Side-chain replacements in a minibinder against HitA

An isoleucine in a helix near the N terminus of HitA, a protein from Betaproteobacteria, offers a binder both a hydrophobic side chain and an accessible piece of backbone. A 76-residue minibinder is modelled over this residue and the surrounding loops. Every structure and binding outcome here comes from computation, with no experiment behind it.

Target sequence: MTDCIFCKIVSKDIPASIVYEDDDMVCFKDINPSAPVHLLLIPKTHFDSLAHAKPEHEALLGKMMMKVPQIAADNGLANGFKTQINTGKGGGQEVFHLHIHILGRPA

Starting binder sequence: SGEEAEDEALMAMVRRYMKLLPKIKVADIKYLIAVARKRLRKAKKRGAKARRLIRLLRRFLRRMRRVLRRRRRAAQ

Predicted structure:
Amino acid sequence: MTDCIFCKIVSKDIPASIVYEDDDMVCFKDINPSAPVHLLLIPKTHFDSLAHAKPEHEALLGKMMMKVPQIAADNGLANGFKTQINTGKGGGQEVFHLHIHILGRPA
Amino acid sequence: SGEEAEDEALMAMVRRYMKLLPKIKVADIKYLIAVARKRLRKAKKRGAKARRLIRLLRRFLRRMRRVLRRRRRAAQ
């Protein structure tokens, strides 16, 4: 059990507007969006950032990246979207649980 | 309206976060403070329409700052 707020979203201790979930990952709406659609896709397994990924995370990261287009399309972004990973403080990361931003404007 | 529904959703999340603050790590409280300050600025521009949200966000900021201060003292 961890005190990370994204881990608490995974465990349902903190509410979120969940738009996709499977055994490996959860996707939810950012509470302070910077685009009309702004989603955060996170692994259920905690690691701090892309720079902390280990060999055992390879399959998980692959699954997450492959899921991004479907999540984007299901949320109005079929015409295009930005996929962004902020890594470390210098890269603008504020919550240290790996997350993929999916951003765009619906058509 | 869509703004009113978004306000109610945010307020519900804020109330839940306030209950869980003792269990949230320091770095994430700092992040939530930054988020709450941004949302408060946006809410203030809407004036009276967002009065309930403004009050709740101010209370949230006060509580987060208090918890953070207690955590820092405990770590010394």

The isoleucine is target I5, and binder I24, D28 and Y31 gather around it. The binder's first helix lies along target D13 to A16, its connecting loop meets target D3 to K8, and its second helix reaches target I31, N32, E94 and V95. Each mutant is made from the running best, initially the starting design, and compared with it. All replacements are in the binder.

L20H+D28F is a poorer predicted binder and is set aside. In the starting design, binder L20 rests against target I14, while binder D28 hydrogen-bonds to the backbone of target I5. The mutant cannot be placed reliably on the target. Phenylalanine cannot make that hydrogen bond and histidine is more polar than leucine, so either replacement could be responsible.

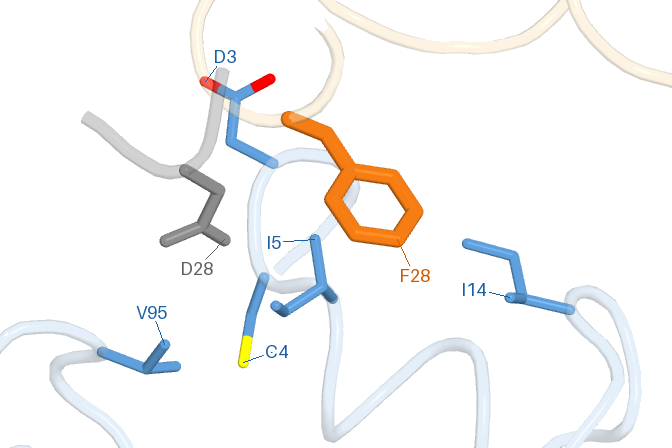
D28F is shown with the old side chain in gray, the new one in orange, and target D3, C4, I5, I14 and V95 in blue. Dashes in these pictures mark polar contacts in a single prediction; the text counts only contacts that most of the models share.

K25P also gives a poorer predicted binder, leaving the starting design in place. Binder K25, in the loop, lies against target D3 and C4 and forms a backbone-to-backbone hydrogen bond with D3. The mutant has no dependable bound model. Proline lacks an amide hydrogen and restricts the backbone, which may disturb this pairing.

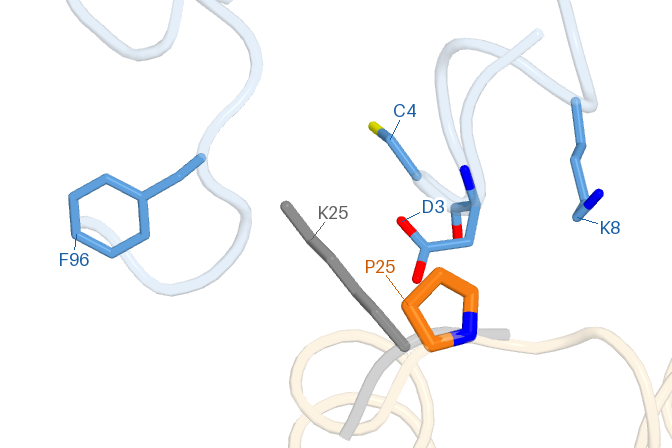
K25P is overlaid on the earlier design's pose beside target D3, C4, K8 and F96.

A34R is a far better predicted binder and becomes the running best. Alanine at this second-helix position has no steady contact with the target, whereas arginine forms a salt bridge with target E94. The long, positively charged side chain appears to add an anchor at an acidic residue that binder Y31 already touches.

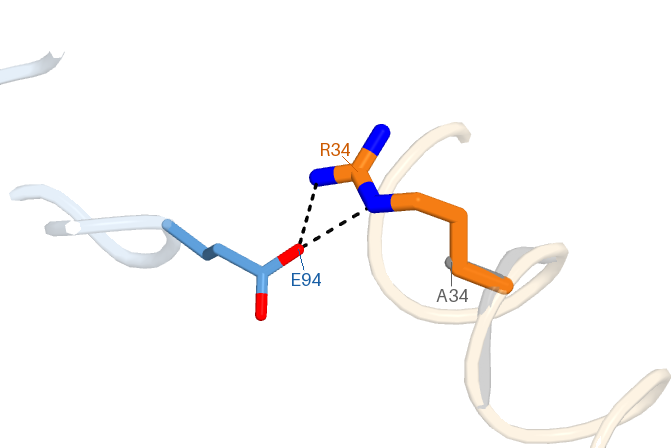
A34R is shown with target E94.

K25P, now made alongside R34, is a far poorer predicted binder than the running best. The lysine still pairs its backbone with target D3 in the parent, and with proline the placement again becomes uncertain. The added salt bridge apparently cannot compensate for this change in the loop.

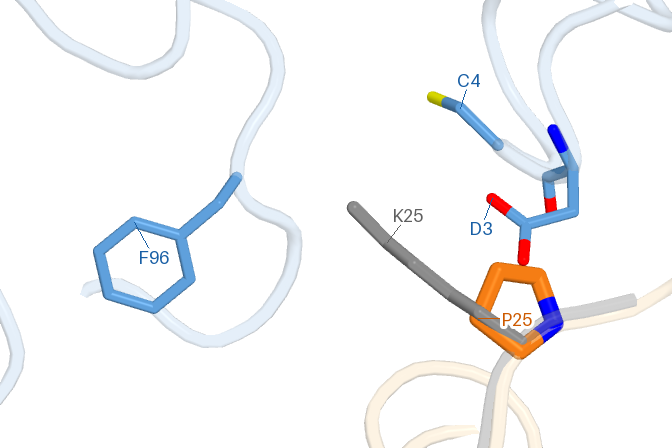
K25P is superimposed on the earlier design's pose near target D3, C4 and F96.

R16H+V35Q leaves predicted binding about the same and is not kept. In the first helix, histidine retains the arginine's hydrogen bond to the backbone of target D13 and its contact with P15, and also touches I14. In the second helix, glutamine stays against target I31 and exchanges the valine's packing on target N32 for hydrogen bonds, while binder R39 gains contact with N32. The extra polar contacts bring no net benefit, perhaps because they displace similar bonds to water.

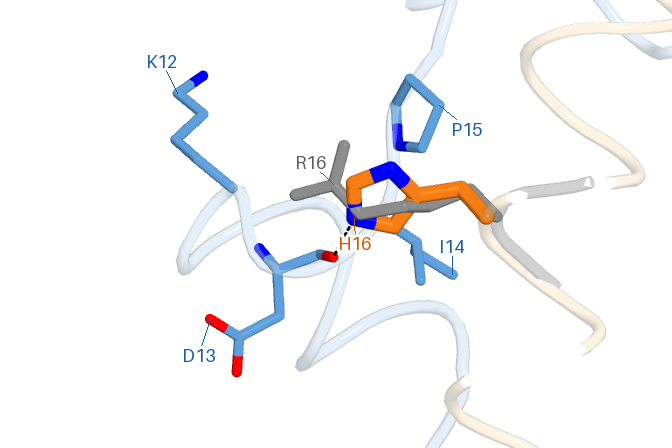
R16H is shown beside target K12, D13, I14 and P15.

A12L+R16N is a comparable predicted binder, so the running best stands. Neither alanine nor leucine at binder position 12 engages the target steadily. Asparagine at position 16 keeps the contact with target P15 but loses the hydrogen bond to D13, and binder Y17 now reaches target I5. That hydrogen bond seems dispensable, although the new contact could be masking its loss.

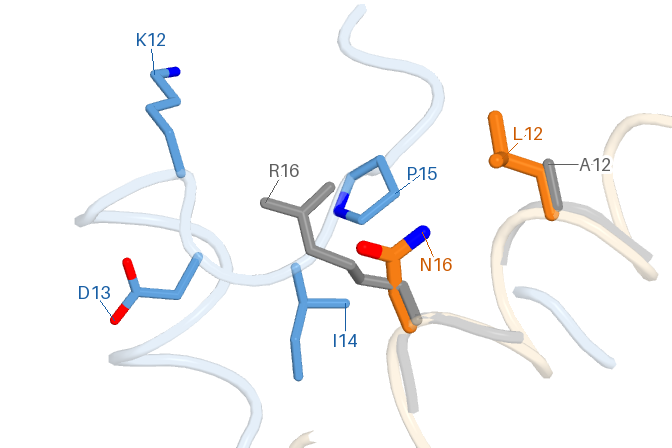
A12L+R16N is shown with target K12, D13, I14 and P15.

K25L yields a far poorer predicted binder and is dropped. The lysine's contact and backbone bond with target D3 give way to an uncertain placement. Leucine can form ordinary backbone hydrogen bonds, so proline's unusual backbone cannot be the whole explanation at this position. The lysine side chain probably matters too, possibly through its positive charge near the acidic D3.

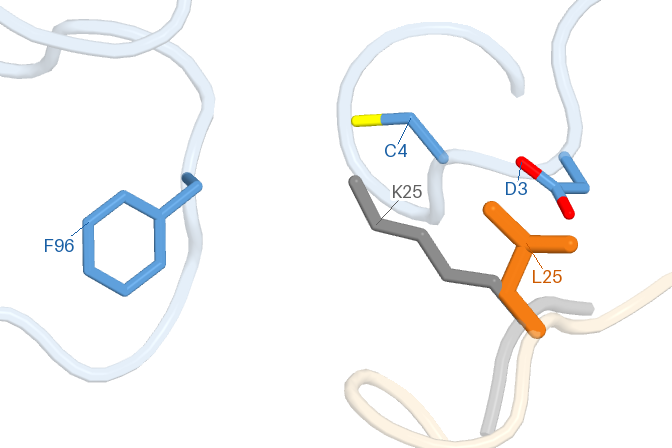
K25L is laid over the earlier design's pose with target D3, C4 and F96.

With Y31L, the design is a far poorer predicted binder, and the tyrosine stays. Binder Y31 extends from the second helix across target I5, E94 and V95, but no reliable complex emerges for the mutant. Leucine is still hydrophobic, which suggests that the site needs the tyrosine's reach, flat ring or hydroxyl.

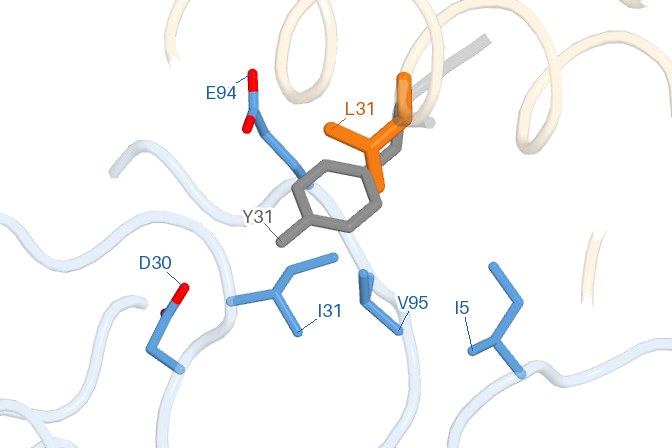
Y31L is shown among target I5, D30, I31, E94 and V95.

Y31N is likewise a far poorer predicted binder and is discarded. The same tyrosine contacts are at stake, and the mutant's position on the target is again unresolved. Since neither a polar nor a hydrophobic smaller residue substitutes, the large aromatic side chain is probably what spans the gap between target I5 and the loop bearing E94 and V95.

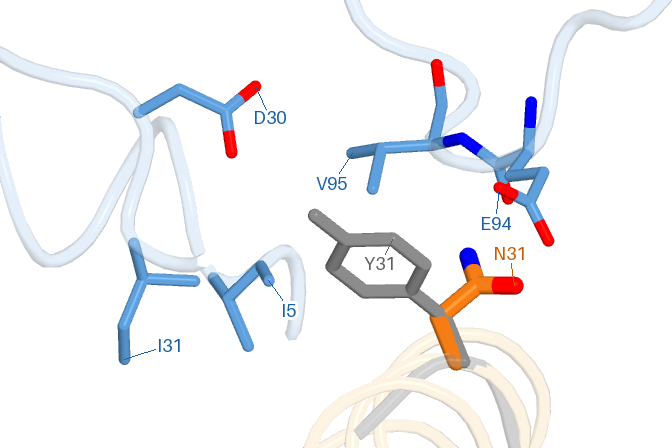
Y31N is overlaid on the earlier design's pose among target I5, D30, I31, E94 and V95.

L10H makes a far poorer predicted binder and is not retained. In the running best, binder L10 in the first helix leans on target I31, whereas the histidine mutant has no trustworthy bound arrangement. A polar ring plausibly suits this aliphatic contact less well, though it might also disturb the binder's own packing.

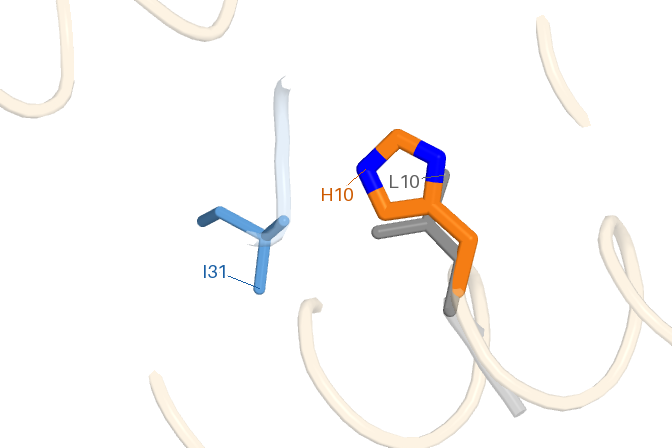
L10H is shown next to target I31.

R16A is a better predicted binder and joins A34R in the running best. Alanine gives up the hydrogen bond to target D13 but still touches P15, and binder Y17 gains contact with target I5. The asparagine-containing mutant shows the same contact changes without improving, so contacts alone do not explain the gain. Alanine's small size and strong preference for helices may help.

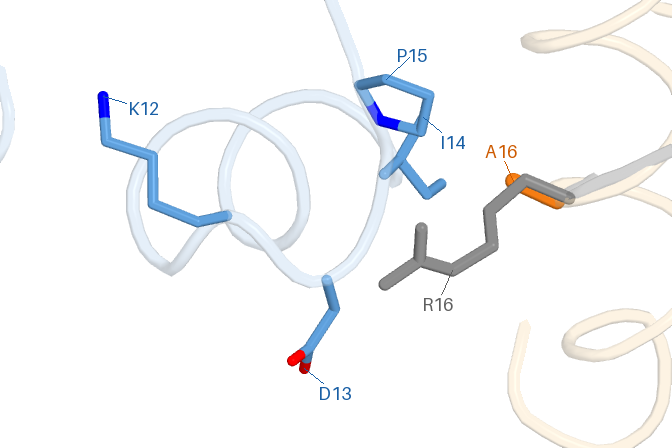
R16A is shown alongside target K12, D13, I14 and P15.

Y17D+R39M is a far poorer predicted binder, and neither replacement is carried forward. Binder Y17 covers target I5 and I14, and binder R39 hydrogen-bonds to the backbone of target I31. The mutant cannot be positioned with confidence. Aspartate would bring charge to a hydrophobic patch and methionine cannot donate the arginine's hydrogen bond, but their effects cannot be separated.

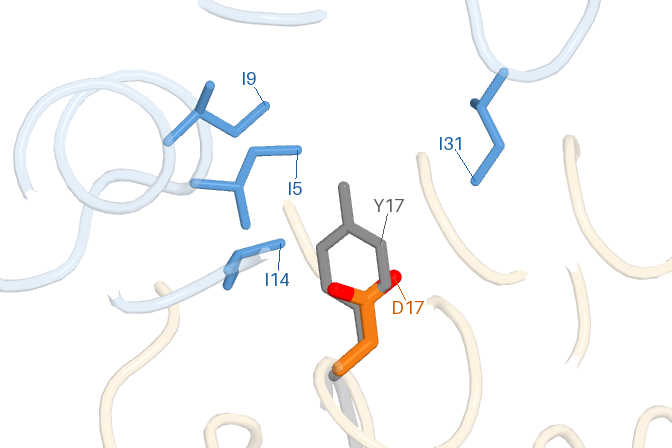
Y17D is superimposed on the earlier design's pose with target I5, I9, I14 and I31.

K23H makes no appreciable difference to predicted binding, and the running best is unchanged. Lysine and histidine at this loop position both only graze target T2, D3 and K8, consistent with a tolerant site at the rim of the interface.

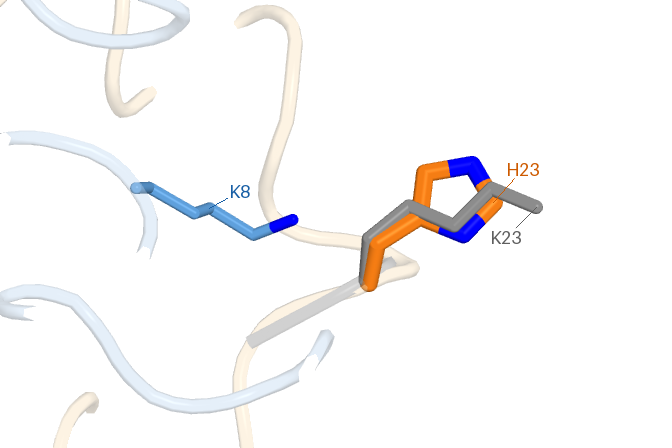
K23H is shown near target K8.

M13A+Y17M gives a better predicted binder, and both replacements enter the running best. Binder M13 lies against target P15 and I31, whereas alanine only brushes I14 and P15. Methionine at position 17 keeps the tyrosine's contact with target I14 but not with I5, and binder L20 also loses its contact with I14. These losses do not account for the improvement. Less bulk may let the first helix settle more comfortably, but neither replacement can be credited alone.

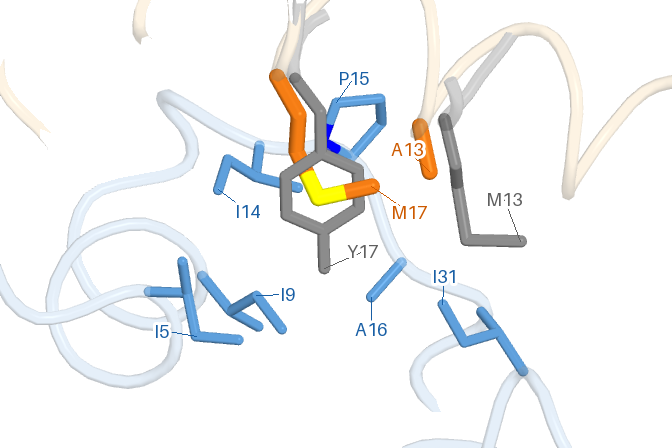
M13A+Y17M is shown with target I5, I9, I14, P15, A16 and I31.

I24Q is a far poorer predicted binder and is rejected. Binder I24, in the loop, nestles against target I5 and K8, while glutamine makes only glancing contact with these and with D3 and C4. New contacts of binder L20 with target K8 and I14, and of binder K38 with target N32, do not make up the difference. A branched hydrocarbon likely fits target I5 and the aliphatic stem of K8 better than an amide does.

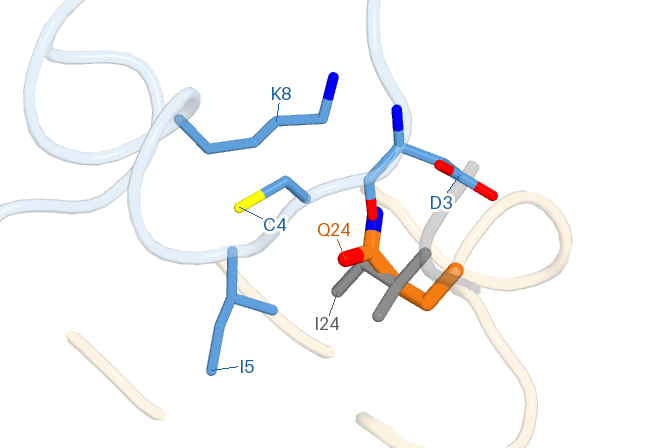
I24Q is shown beside target D3, C4, I5 and K8.

K23A+K38A is an essentially equivalent predicted binder and is not adopted. Before and after, binder position 23 skims target T2, D3 and K8, and position 38 in the second helix skims target N32. These two lysines appear to contribute little, in contrast to binder K25.

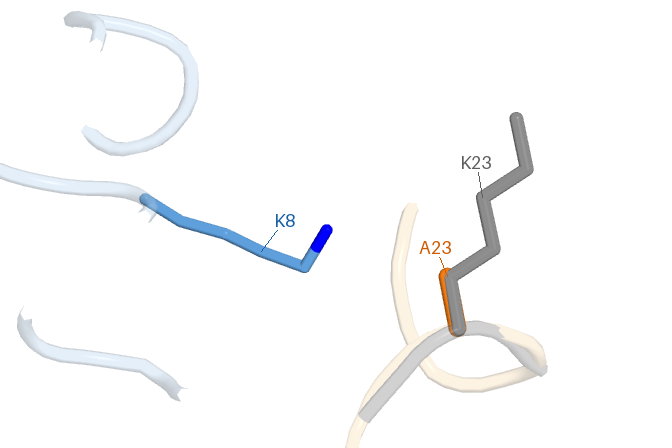
K23A is shown with target K8.

L20F+K25T produces a far poorer predicted binder and is set aside. Phenylalanine keeps the leucine's contact with target D13 and adds K8, while binder A16 gains target I14. Threonine still touches target D3 but loses the backbone hydrogen bond and the contact with C4, and binder I24 separates from target K8. A loosened loop would agree with the other K25 mutants, although crowding by phenylalanine may also contribute.

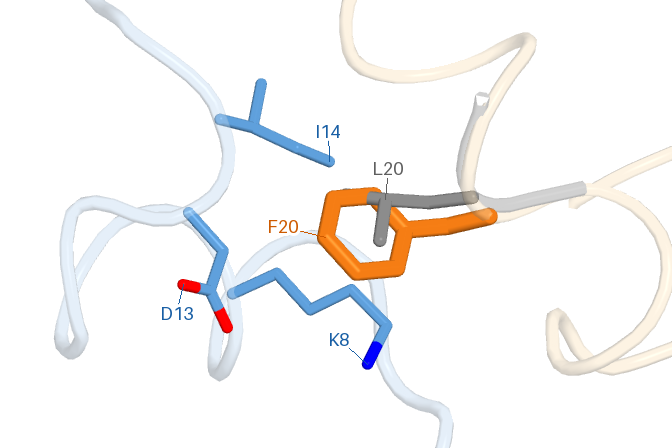
L20F is shown with target K8, D13 and I14.

The best design overall carries M13A+R16A+Y17M+A34R. It is a far better predicted binder than the starting design, and its interface is modelled with confidence.

Final binder sequence: SGEEAEDEALMAAVRAMMKLLPKIKVADIKYLIRVARKRLRKAKKRGAKARRLIRLLRRFLRRMRRVLRRRRRAAQ

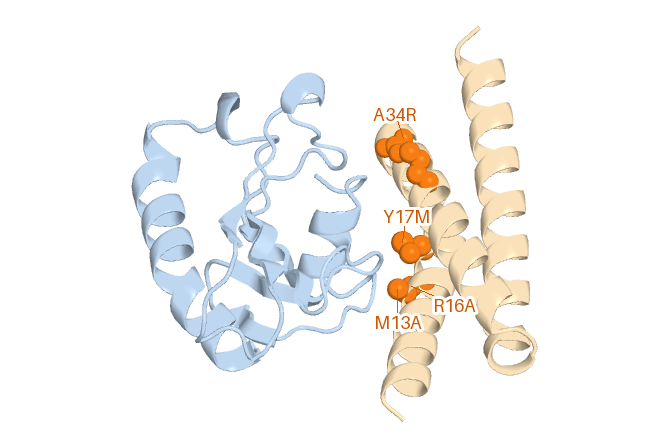
The whole final complex is shown with the target in pale blue, the binder in pale orange, and side chains that differ from the start as orange spheres.

Against this target, the predictions favor a binder that surrounds target I5 and engages the acidic residues nearby. In the binder's loop, that means a branched hydrophobic residue at 24 and lysine at 25, with its backbone paired to target D3. In the second helix, it means tyrosine at 31 and arginine at 34 for the salt bridge to target E94. The best design also retains hydrogen bonds from binder D28 and R39 to the target backbone, though these residues are replaced only in double mutants.

Along the first helix, the predictions favor leucine at 10 against target I31, alanine at 16 against target P15, and alanine at 13 together with methionine at 17 near target I14. Binder positions 12, 23, 35 and 38 tolerate the replacements tried. The changes to avoid, as modelled, are polar side chains at 10 or 24, smaller nonaromatic ones at 31, and loss of the lysine at 25.